Side-chain substitutions in a nanobody designed against a Thermotogota PSP1 C-terminal domain-containing protein

The starting design is a 113-residue nanobody (VHH) that has no reliably placed position on its target, a PSP1 C-terminal domain-containing protein from Thermotogota. The target sequence may represent a single domain of that protein. All structures and binding effects described here come from computation, and none has been measured.

Target sequence: MELKARAVGVEIIPKGKIIYYSVPNGDEYERGDLVLVLGDFGLEVGKVLIPPREVVIDEVGYELKAVIRKLTDEDLEQYRKNVEDALKAFQICKQKIKEHGLPMKLLYAKYTFDRTRLIFFFSAEGRVDFRELVRDLAKIFKTRIELRQVGVRDEMKFFGGLGLCGLPTCCSTFLREFTSVTLKHAKKQQMMINPAKISGPCRRLLCCLTYEYDFYEKELEGIPDEGSTITYEGKRYKVVNVNVFLRTVTLFSEQEGEMIKLPFDYFRKGE

Starting nanobody sequence: DVQLQASGGGSVQAGGSLRLSCVASQNLDDFVVLGWYRQVPGSQRERVALIYSRNTDYAGSVEGRFTISRDNAKNSIYLQMNNLKPEDSAVYYCRAESRNSYWGQGTQVTVSS

The two are predicted to dock like this:
């Protein structure tokens, strides 16, 4: 029997990943409620996006911490002041980055709820020496300063953009976690391998390649992979093409120099 | 690494009192949330009391009877348990949380009718 817990899905960073937190039985939570939780940087305010549901503890993939409480009216006042001051801190940090000539792009700033830390999120194409920046910021803000580098797909969440399909990118609208996308995903979906056609505005492989992966995996079940060798009518052939739309497998015999096309039905006899 | 040593458990008659102590191997200000949990055999650990920032929170079943406190000079957290009931019998664990969670080894509390 798998252990389960009652939990809510919480967004701490705007458009960031949803993190589950446990809640007591009988407590009511609604989408949009603000809650105090223990996050990566300390006491943090999160927004409930998934109302209470059962989760399997082992499937969560991290320690399931508890919601501390819903924000009170006093908490809301503190939170609003923290957000307002973080916006001011963002502008100050942005100017200091320019003054220091640092090759980094500031994306977001936040205080922990109790203001024990001020965190700046940034992107950069390499390692950046920001020791002097931190020293300056610490003098200005009189609190522990933390700079956190984020990846290019996380950068897109803050700036937005259009996907190759002409719609706003998934990472700027609804996709909150990234699945590793590989050339295997592209090959399974019969896409021509062209970096400009399978890479998004963040210069990584398109996340949307994962949406149709299950269809291609199902349609290709029992079909030999491109590059494999099979025996047909007593002869060895190399699979040089699999076309999921025409439902054909193209075979080539190096020894005889011939090409043969077989329908998917040949490989799925008795399915 | 962080170590928590719990003590102060024992047997007591219903209506009695006990004071649990938990000594941390480092300054309590290194943690964000401190607390006491309890567990009866066959059940999950349940939250009893928390202390964080300037707030304390208690489970409804112990409110008014239990008091959580801390002493930074001794790196210790305490649970004063008054008016004990047989249903309070459990193993009590202290917990200290920051980015990671740390648990004490537990101390048994047994309340006789």
């Amino acid at each position: 029997m798998e252990l389960k817990a009652r939990a809510v899905g919480v967004e701490i960073i705007p458009k960031g990943k949803i993190i589950y937190y446990s809640v007591p039985n009988g407590d009511e939570y609604e989408r949009g409620d603000l809650v105090l939780v223990l996050g990566d940087f300390g006491l943090e305010v999160g927004k409930v996006l998934i109302p209470p549901r059962e989760v399997v503890i082992d499937e969560v993939g991290y320690e399931l911490k508890a919601v501390i409480r819903k924000l009170t009216d006093e908490d809301l006042e503190q939170y609003r002041k923290n957000v307002e001051d973080a916006l001011k801190a963002f502008q100050i940090c942005k100017q200091k980055i320019k003054e220091h000539g640092l090759p980094m792009k500031l994306l977001y700033a936040k205080y922990t709820f109790d203001r024990t830390r001020l965190i700046f999120f940034f992107s950069a194409e390499g390692r950046v020496d920001f020791r002097e920046l931190v020293r300056d910021l610490a003098k200005i803000f009189k609190t522990r300063i933390e700079l956190r580098q984020v990846g290019v797909r996380d950068e897109m969440k803050f700036f937005g953009g259009l996907g190759l399909c002409g719609l706003p990118t998934c990472c700027s609208t609804f996709l909150r976690e990234f699945t590793s996308v590989t050339l295997k995903h592209a090959k399974k979906q019969q896409m021509m391998i062209n970096p400009a056609k399978i890479s998004g505005p963040c210069r990584r492989l398109l996340c949307c390649l994962t949406y149709e992966y299950d269809f291609y995996e199902k349609e290709l079940e029992g079909i030999p992979d491109e590059g494999s060798t099979i025996t047909y009518e007593g002869k060895r052939y190399k699979v040089v093409n699999v076309n999921v739309f025409l439902r054909t497998v193209t075979l080539f015999s190096e020894q005889e120099g011939e090409m043969i096309k077989l329908p998917f039905d040949y490989f799925r006899k008795g399915e | 690494d962080v170590q928590l040593q719990a003590s102060g458990g024992g047997s007591v008659q219903a209506g009695g009192s006990l004071r649990l102590s938990c000594v941390a191997s480092q300054n309590l200000d290194d943690f964000v949330v401190l607390g006491w949990y309890r567990q009866v055999p066959g059940s999950q650990r349940e939250r009893v009391a928390l202390i964080y920032s300037r707030n304390t929170d208690y489970a409804g079943s112990v409110e008014g009877r239990f008091t959580i406190s801390r002493d930074n000079a001794k790196n210790s957290i305490y649970l004063q348990m008054n008016n004990l009931k047989p249903e309070d019998s459990a193993v009590y664990y202290c917990r200290a949380e920051s980015r990671n969670s740390y648990w004490g080894q537990g101390t048994q509390v047994t309340v006789s009718s």

Residues are numbered sequentially along each chain, without an antibody numbering scheme. Each step makes substitutions in the baseline, the best design up to that point, and is compared with it.

The first step is V32Q in CDR1, where the nanobody's Val32 has no contacts that can be assigned. The predicted effect is negative. The variant is no more reliably placed than its parent, so the structure cannot say why a longer, polar side chain does worse here.

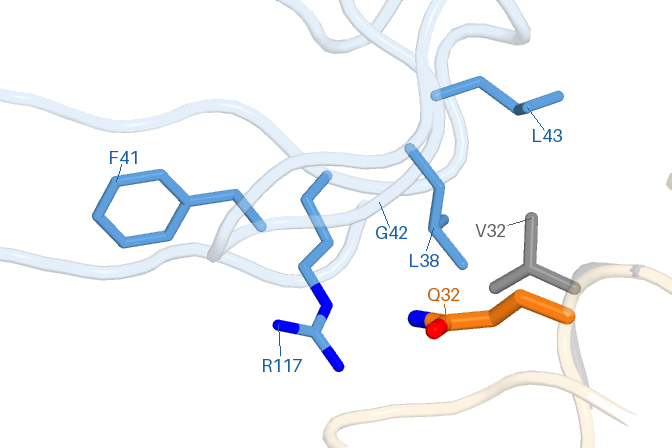
V32Q near target Leu38, Phe41, Leu43 and Arg117, with the old side chain in gray, the new one in orange and target residues in blue. These views use one predicted model apiece and draw its polar contacts as dashes; some don't hold up in repeat predictions, and the text doesn't count them.

Next, S53Y puts a large aromatic side chain in CDR2, in place of a serine whose partners are likewise undefined. This variant is predicted to bind worse. Its position on the target remains uncertain, and no contact accounts for the difference.

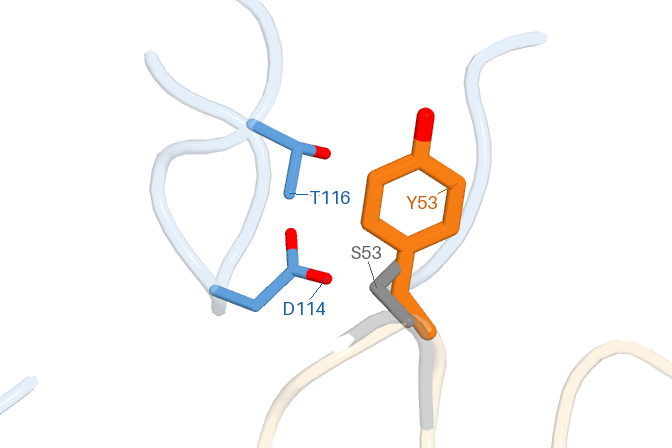
S53Y beside target Asp114 and Thr116, with the old binder laid onto the new pose.

V32A and Y52W are then made together, shrinking a CDR1 side chain and enlarging a CDR2 ring, neither of which has an established contact. The pair has a negative predicted effect. The complex is still unresolved, and the two contributions cannot be separated.

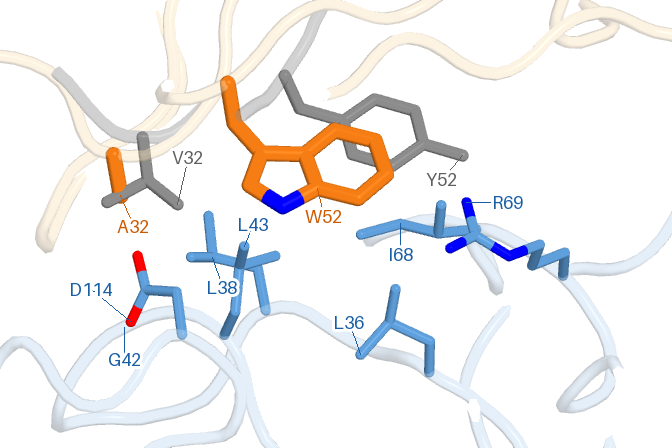
V32A and Y52W with target residues including Leu36, Leu38, Leu43, Ile68 and Arg69.

R95G removes a long, positively charged side chain from the base of CDR3, again with no known target partner. The variant is predicted to bind better and becomes the baseline. Gly95 makes no persistent contact itself, but the nanobody now takes a defined position, with CDR1 and CDR2 against a hydrophobic patch on the target's strands and CDR3 beside the target loop carrying Glu63 and Lys65. The benefit is probably indirect: losing the arginine's bulk or charge, or gaining backbone flexibility, may let CDR3 settle.

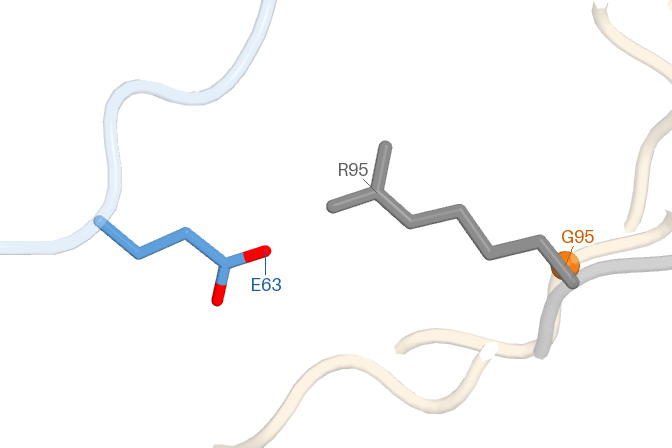
R95G shown with target Glu63.

E97H changes a CDR3 glutamate that lightly brushes target Leu38 and Lys65. The predicted effect is strongly negative, and the complex loses its defined arrangement. Such slight contacts do not explain so large a change, although the acid may complement Lys65 or support the loop's shape in a way that histidine cannot.

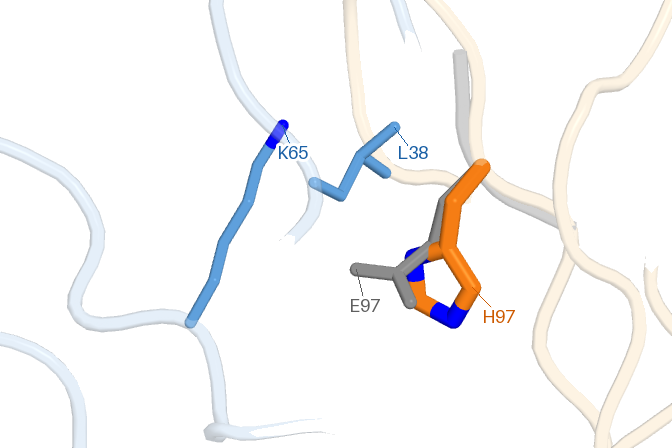
E97H near target Leu38 and Lys65, with the variant laid onto the earlier design's pose.

At the adjacent position, S98K replaces a serine that hydrogen-bonds through its backbone to target Lys65. Predicted binding is essentially unchanged, and the baseline stays as it is. Lys98 only grazes target Leu38 and Lys65. The backbone bond is no longer seen, which suggests that it contributes little.

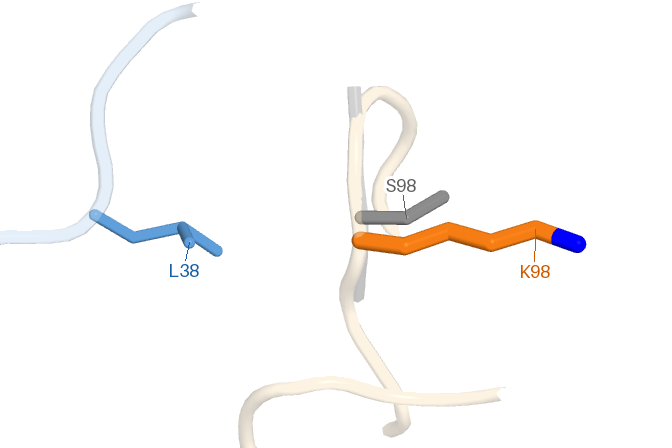
S98K shown with target Leu38.

V33F enlarges a CDR1 residue that sits in marginal contact with target Leu38, Leu43 and Ile68. The variant is predicted to bind much worse and can no longer be placed with confidence. These neighbors are all hydrophobic, so the likely problem is size: a phenyl ring may not fit where valine does.

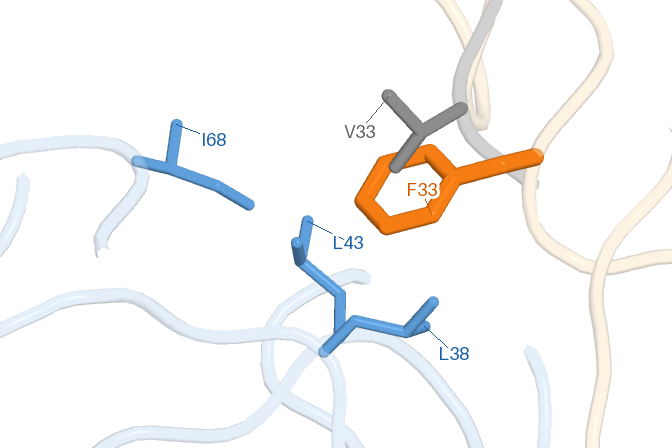
V33F among target Leu38, Leu43 and Ile68.

The following step combines S98G and S101T in CDR3. In the baseline, Ser98 makes its backbone bond to target Lys65, and Ser101 hydrogen-bonds to target Glu63. Together the substitutions have a large negative predicted effect, leaving no dependable pose. Glycine could loosen the loop and threonine could crowd it, but this step does not distinguish between those possibilities.

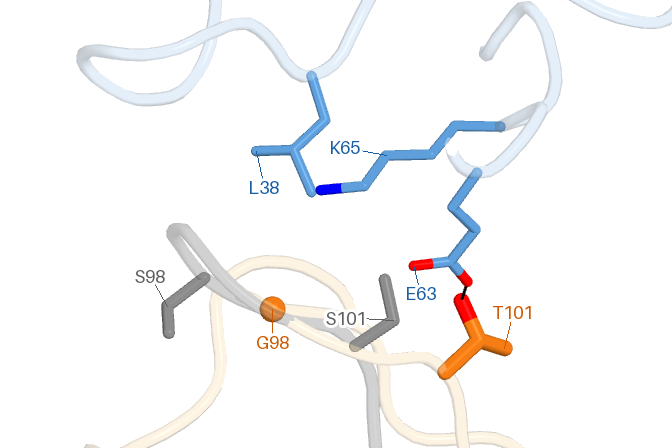
S98G and S101T with target Leu38, Glu63 and Lys65.

Y52F and R54K are paired in CDR2. Tyr52 rests against target Leu36, Leu43, Ile68 and Arg69 and also hydrogen-bonds to that arginine, while Arg54 has no lasting contact. The predicted effect is positive, and both substitutions join R95G in the baseline. Phe52 keeps the same packing partners without the hydrogen bond, and Lys54 remains unengaged. Elsewhere, nanobody Ser101 gains a hydrogen bond to target Lys65, while the bonds from Ser53 to target Asp114 and from the Ser98 backbone to Lys65 disappear. A ring without a hydroxyl may suit this largely nonpolar patch, but neither substitution is tested alone, so the gain belongs to the pair.

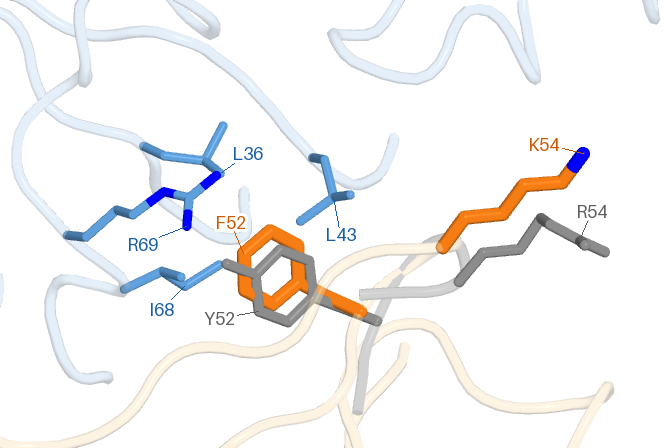
Y52F and R54K with target Leu36, Leu43, Ile68 and Arg69.

V32I and L50D alter aliphatic residues on the same face of the nanobody. Val32 lies against target Leu38 and Leu43, and Leu50 against target Ile68. This design is predicted to bind far worse, and its placement becomes uncertain. Putting a carboxylate against an isoleucine is a plausible cause, since it trades a hydrophobic contact for a poorly solvated charge. The extra bulk of Ile32 may also contribute.

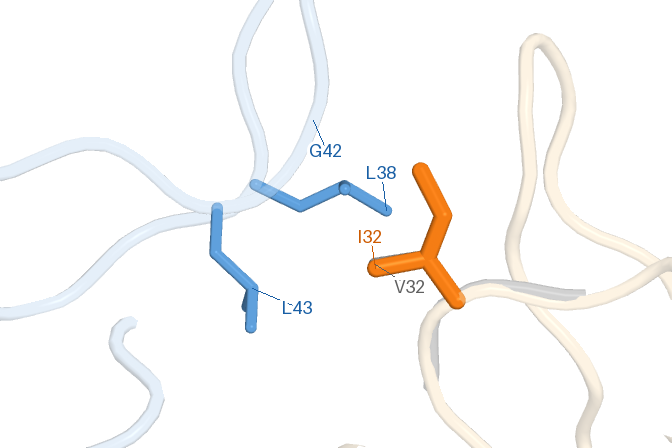
V32I near target Leu38, Gly42 and Leu43, with the variant laid onto the earlier design's pose.

S101T is now made by itself, at a serine that hydrogen-bonds to target Glu63 and Lys65. Its predicted effect is negative. Thr101 retains those bonds, so the contacts do not explain the decline; the added methyl group may restrict the local geometry. The result suggests that threonine contributed to the earlier loss with S98G, although the baseline has changed since then.

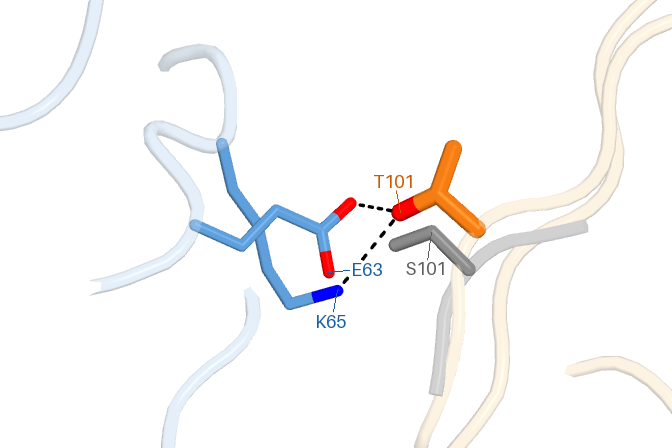
S101T beside target Glu63 and Lys65.

S98R returns to Ser98, which in the present baseline only skims target Leu38 and Lys65. The predicted effect is neutral, and the serine is kept. Arg98 is just as loosely engaged with the same residues, consistent with a position at the edge of the interface that has room for a long side chain.

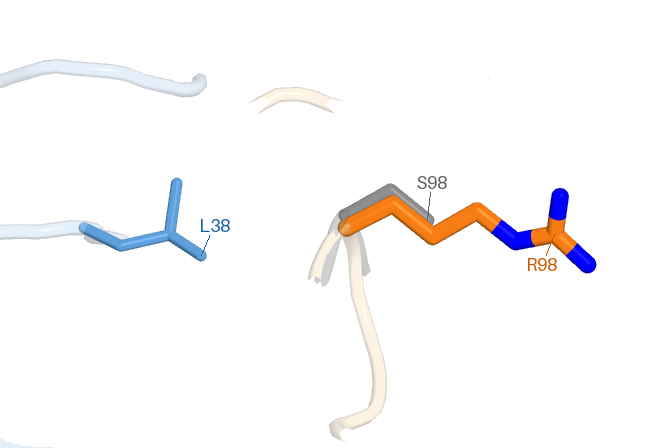
S98R shown with target Leu38.

D57S replaces a CDR2 aspartate that lies against target Arg69 and forms a salt bridge with it. The variant is predicted to bind much better and is adopted as the baseline. Ser57 stays against Arg69 and, in place of the salt bridge, hydrogen-bonds to the backbone of target Ile68. Nanobody Val33 now presses against target Leu38, and framework residues Glu46 and Arg47 meet target Pro24, while Ser101 loses its bond to Lys65. A small, neutral side chain probably lets the nanobody sit closer to the strand. Its hydroxyl can also donate a hydrogen bond, which a charged aspartate side chain cannot.

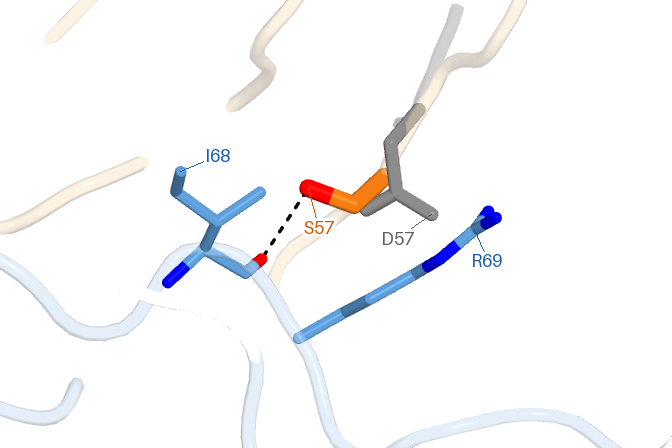
D57S beside target Ile68 and Arg69.

E97W introduces an indole in CDR3, where Glu97 now rests on target Leu38 and lies close to the like charge of target Glu63. The effect on predicted binding is negative and large, with no well-defined complex remaining. Any relief of charge repulsion is apparently outweighed. Histidine and tryptophan both fare badly here, which suggests that the position accommodates rings poorly or depends on the glutamate itself.

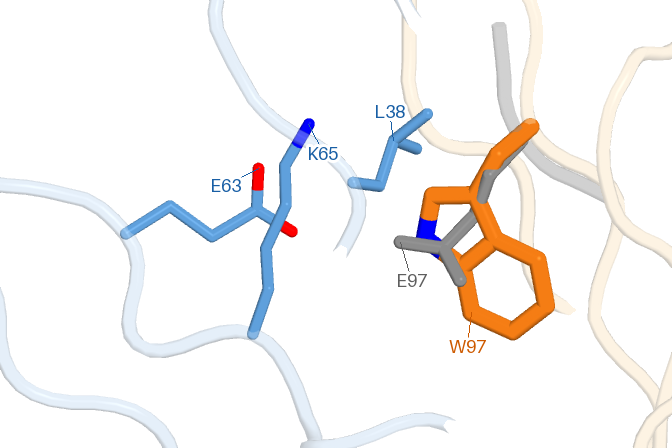
E97W near target Leu38, Glu63 and Lys65, with the variant laid onto the earlier design's pose.

S98N places an amide at Ser98, still in only glancing contact with target Leu38 and Lys65. The variant is predicted to bind about as well as the baseline, which is retained. Asn98 has the same faint contacts. As with lysine and arginine, the side chain seems to matter little because it hardly reaches the target.

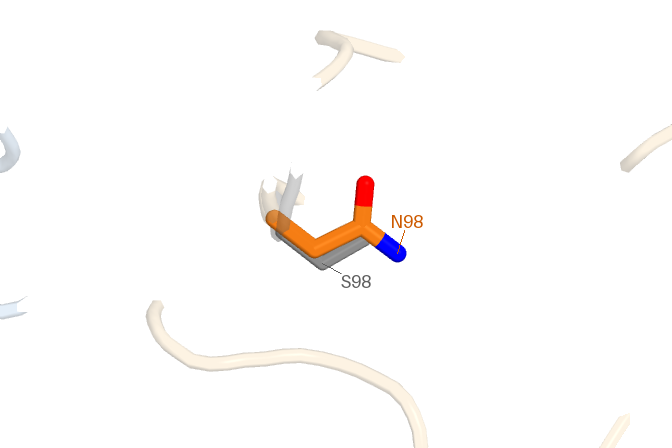
Close-up of S98N, with no target residue near enough to be drawn.

S57Y exchanges the serine that bonds to the backbone of target Ile68 and lies against Arg69 for a tyrosine. A large negative effect is predicted. Tyr57 still touches Arg69, but the backbone bond is gone. Nanobody Asn55 loses both its hydrogen bond and its packing with Arg69, and Glu46 leaves target Pro24. New contacts form from nanobody Gln44 to the backbone of target Arg6 and from Arg47 to target Val67, while nanobody Arg99 comes near the like charge of target Arg148. The ring appears to shift the nanobody on the surface, supporting the view that position 57 needs to be small as well as neutral.

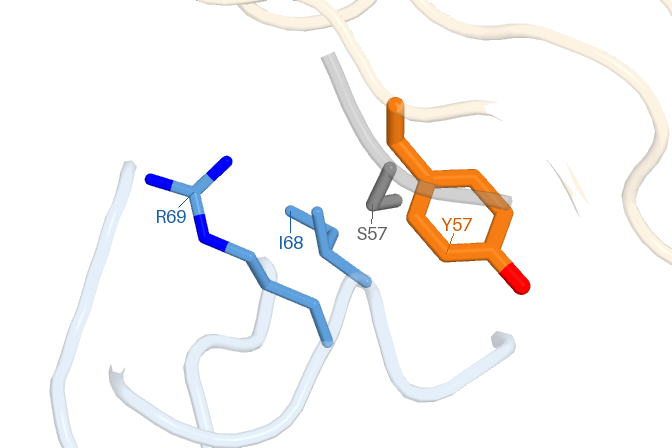
S57Y beside target Ile68 and Arg69.

The best design overall carries Y52F, R54K, D57S and R95G. It is predicted to bind much better than the starting nanobody, and its modelled interface is well defined.

Final nanobody sequence: DVQLQASGGGSVQAGGSLRLSCVASQNLDDFVVLGWYRQVPGSQRERVALIFSKNTSYAGSVEGRFTISRDNAKNSIYLQMNNLKPEDSAVYYCGAESRNSYWGQGTQVTVSS

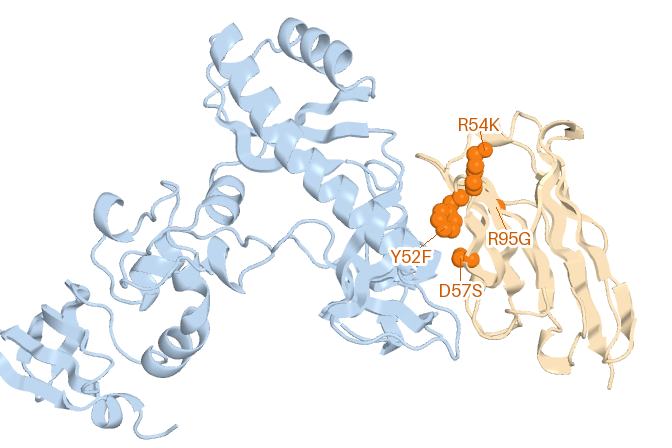
The whole final complex, with the target in pale blue, the nanobody in pale orange and the side chains that differ from the start as orange spheres.

For this target, the predictions favor a closely fitted hydrophobic center with polar contacts around it. The target's Leu36, Leu38, Leu43 and Ile68 are covered by nanobody Val32, Val33, Leu50 and Phe52, so modest aliphatic side chains and an aromatic ring at 52 are the pattern to keep. Beside that patch, target Arg69 hydrogen-bonds to nanobody Asn55 and the Thr56 backbone. Position 57 does best with a small, neutral serine that reaches the backbone of target Ile68, even at the cost of a salt bridge.

The modelled interface extends into the framework. Nanobody Arg47 forms a salt bridge with target Asp27, bonds to the backbone of Val67 and Ile68, and lies against Pro24 and Ala66. Nanobody Glu46 and CDR2 residue Ala59 also meet Pro24, the Gly60 backbone bonds to Asp27, and Gln44 rests on target Ala5 and Ile57, although none of these positions is varied. In CDR3, the predictions favor glycine over arginine at 95, glutamate at 97 against target Leu38, and serine over threonine at 101 facing target Glu63, while 98 accepts several polar side chains. They disfavor the bulky rings tried at 33, 57 and 97 and, less certainly, a charge at 50. A nearby hydrophobic surface or an unfavorable charge pair is not by itself a reason to introduce a larger side chain.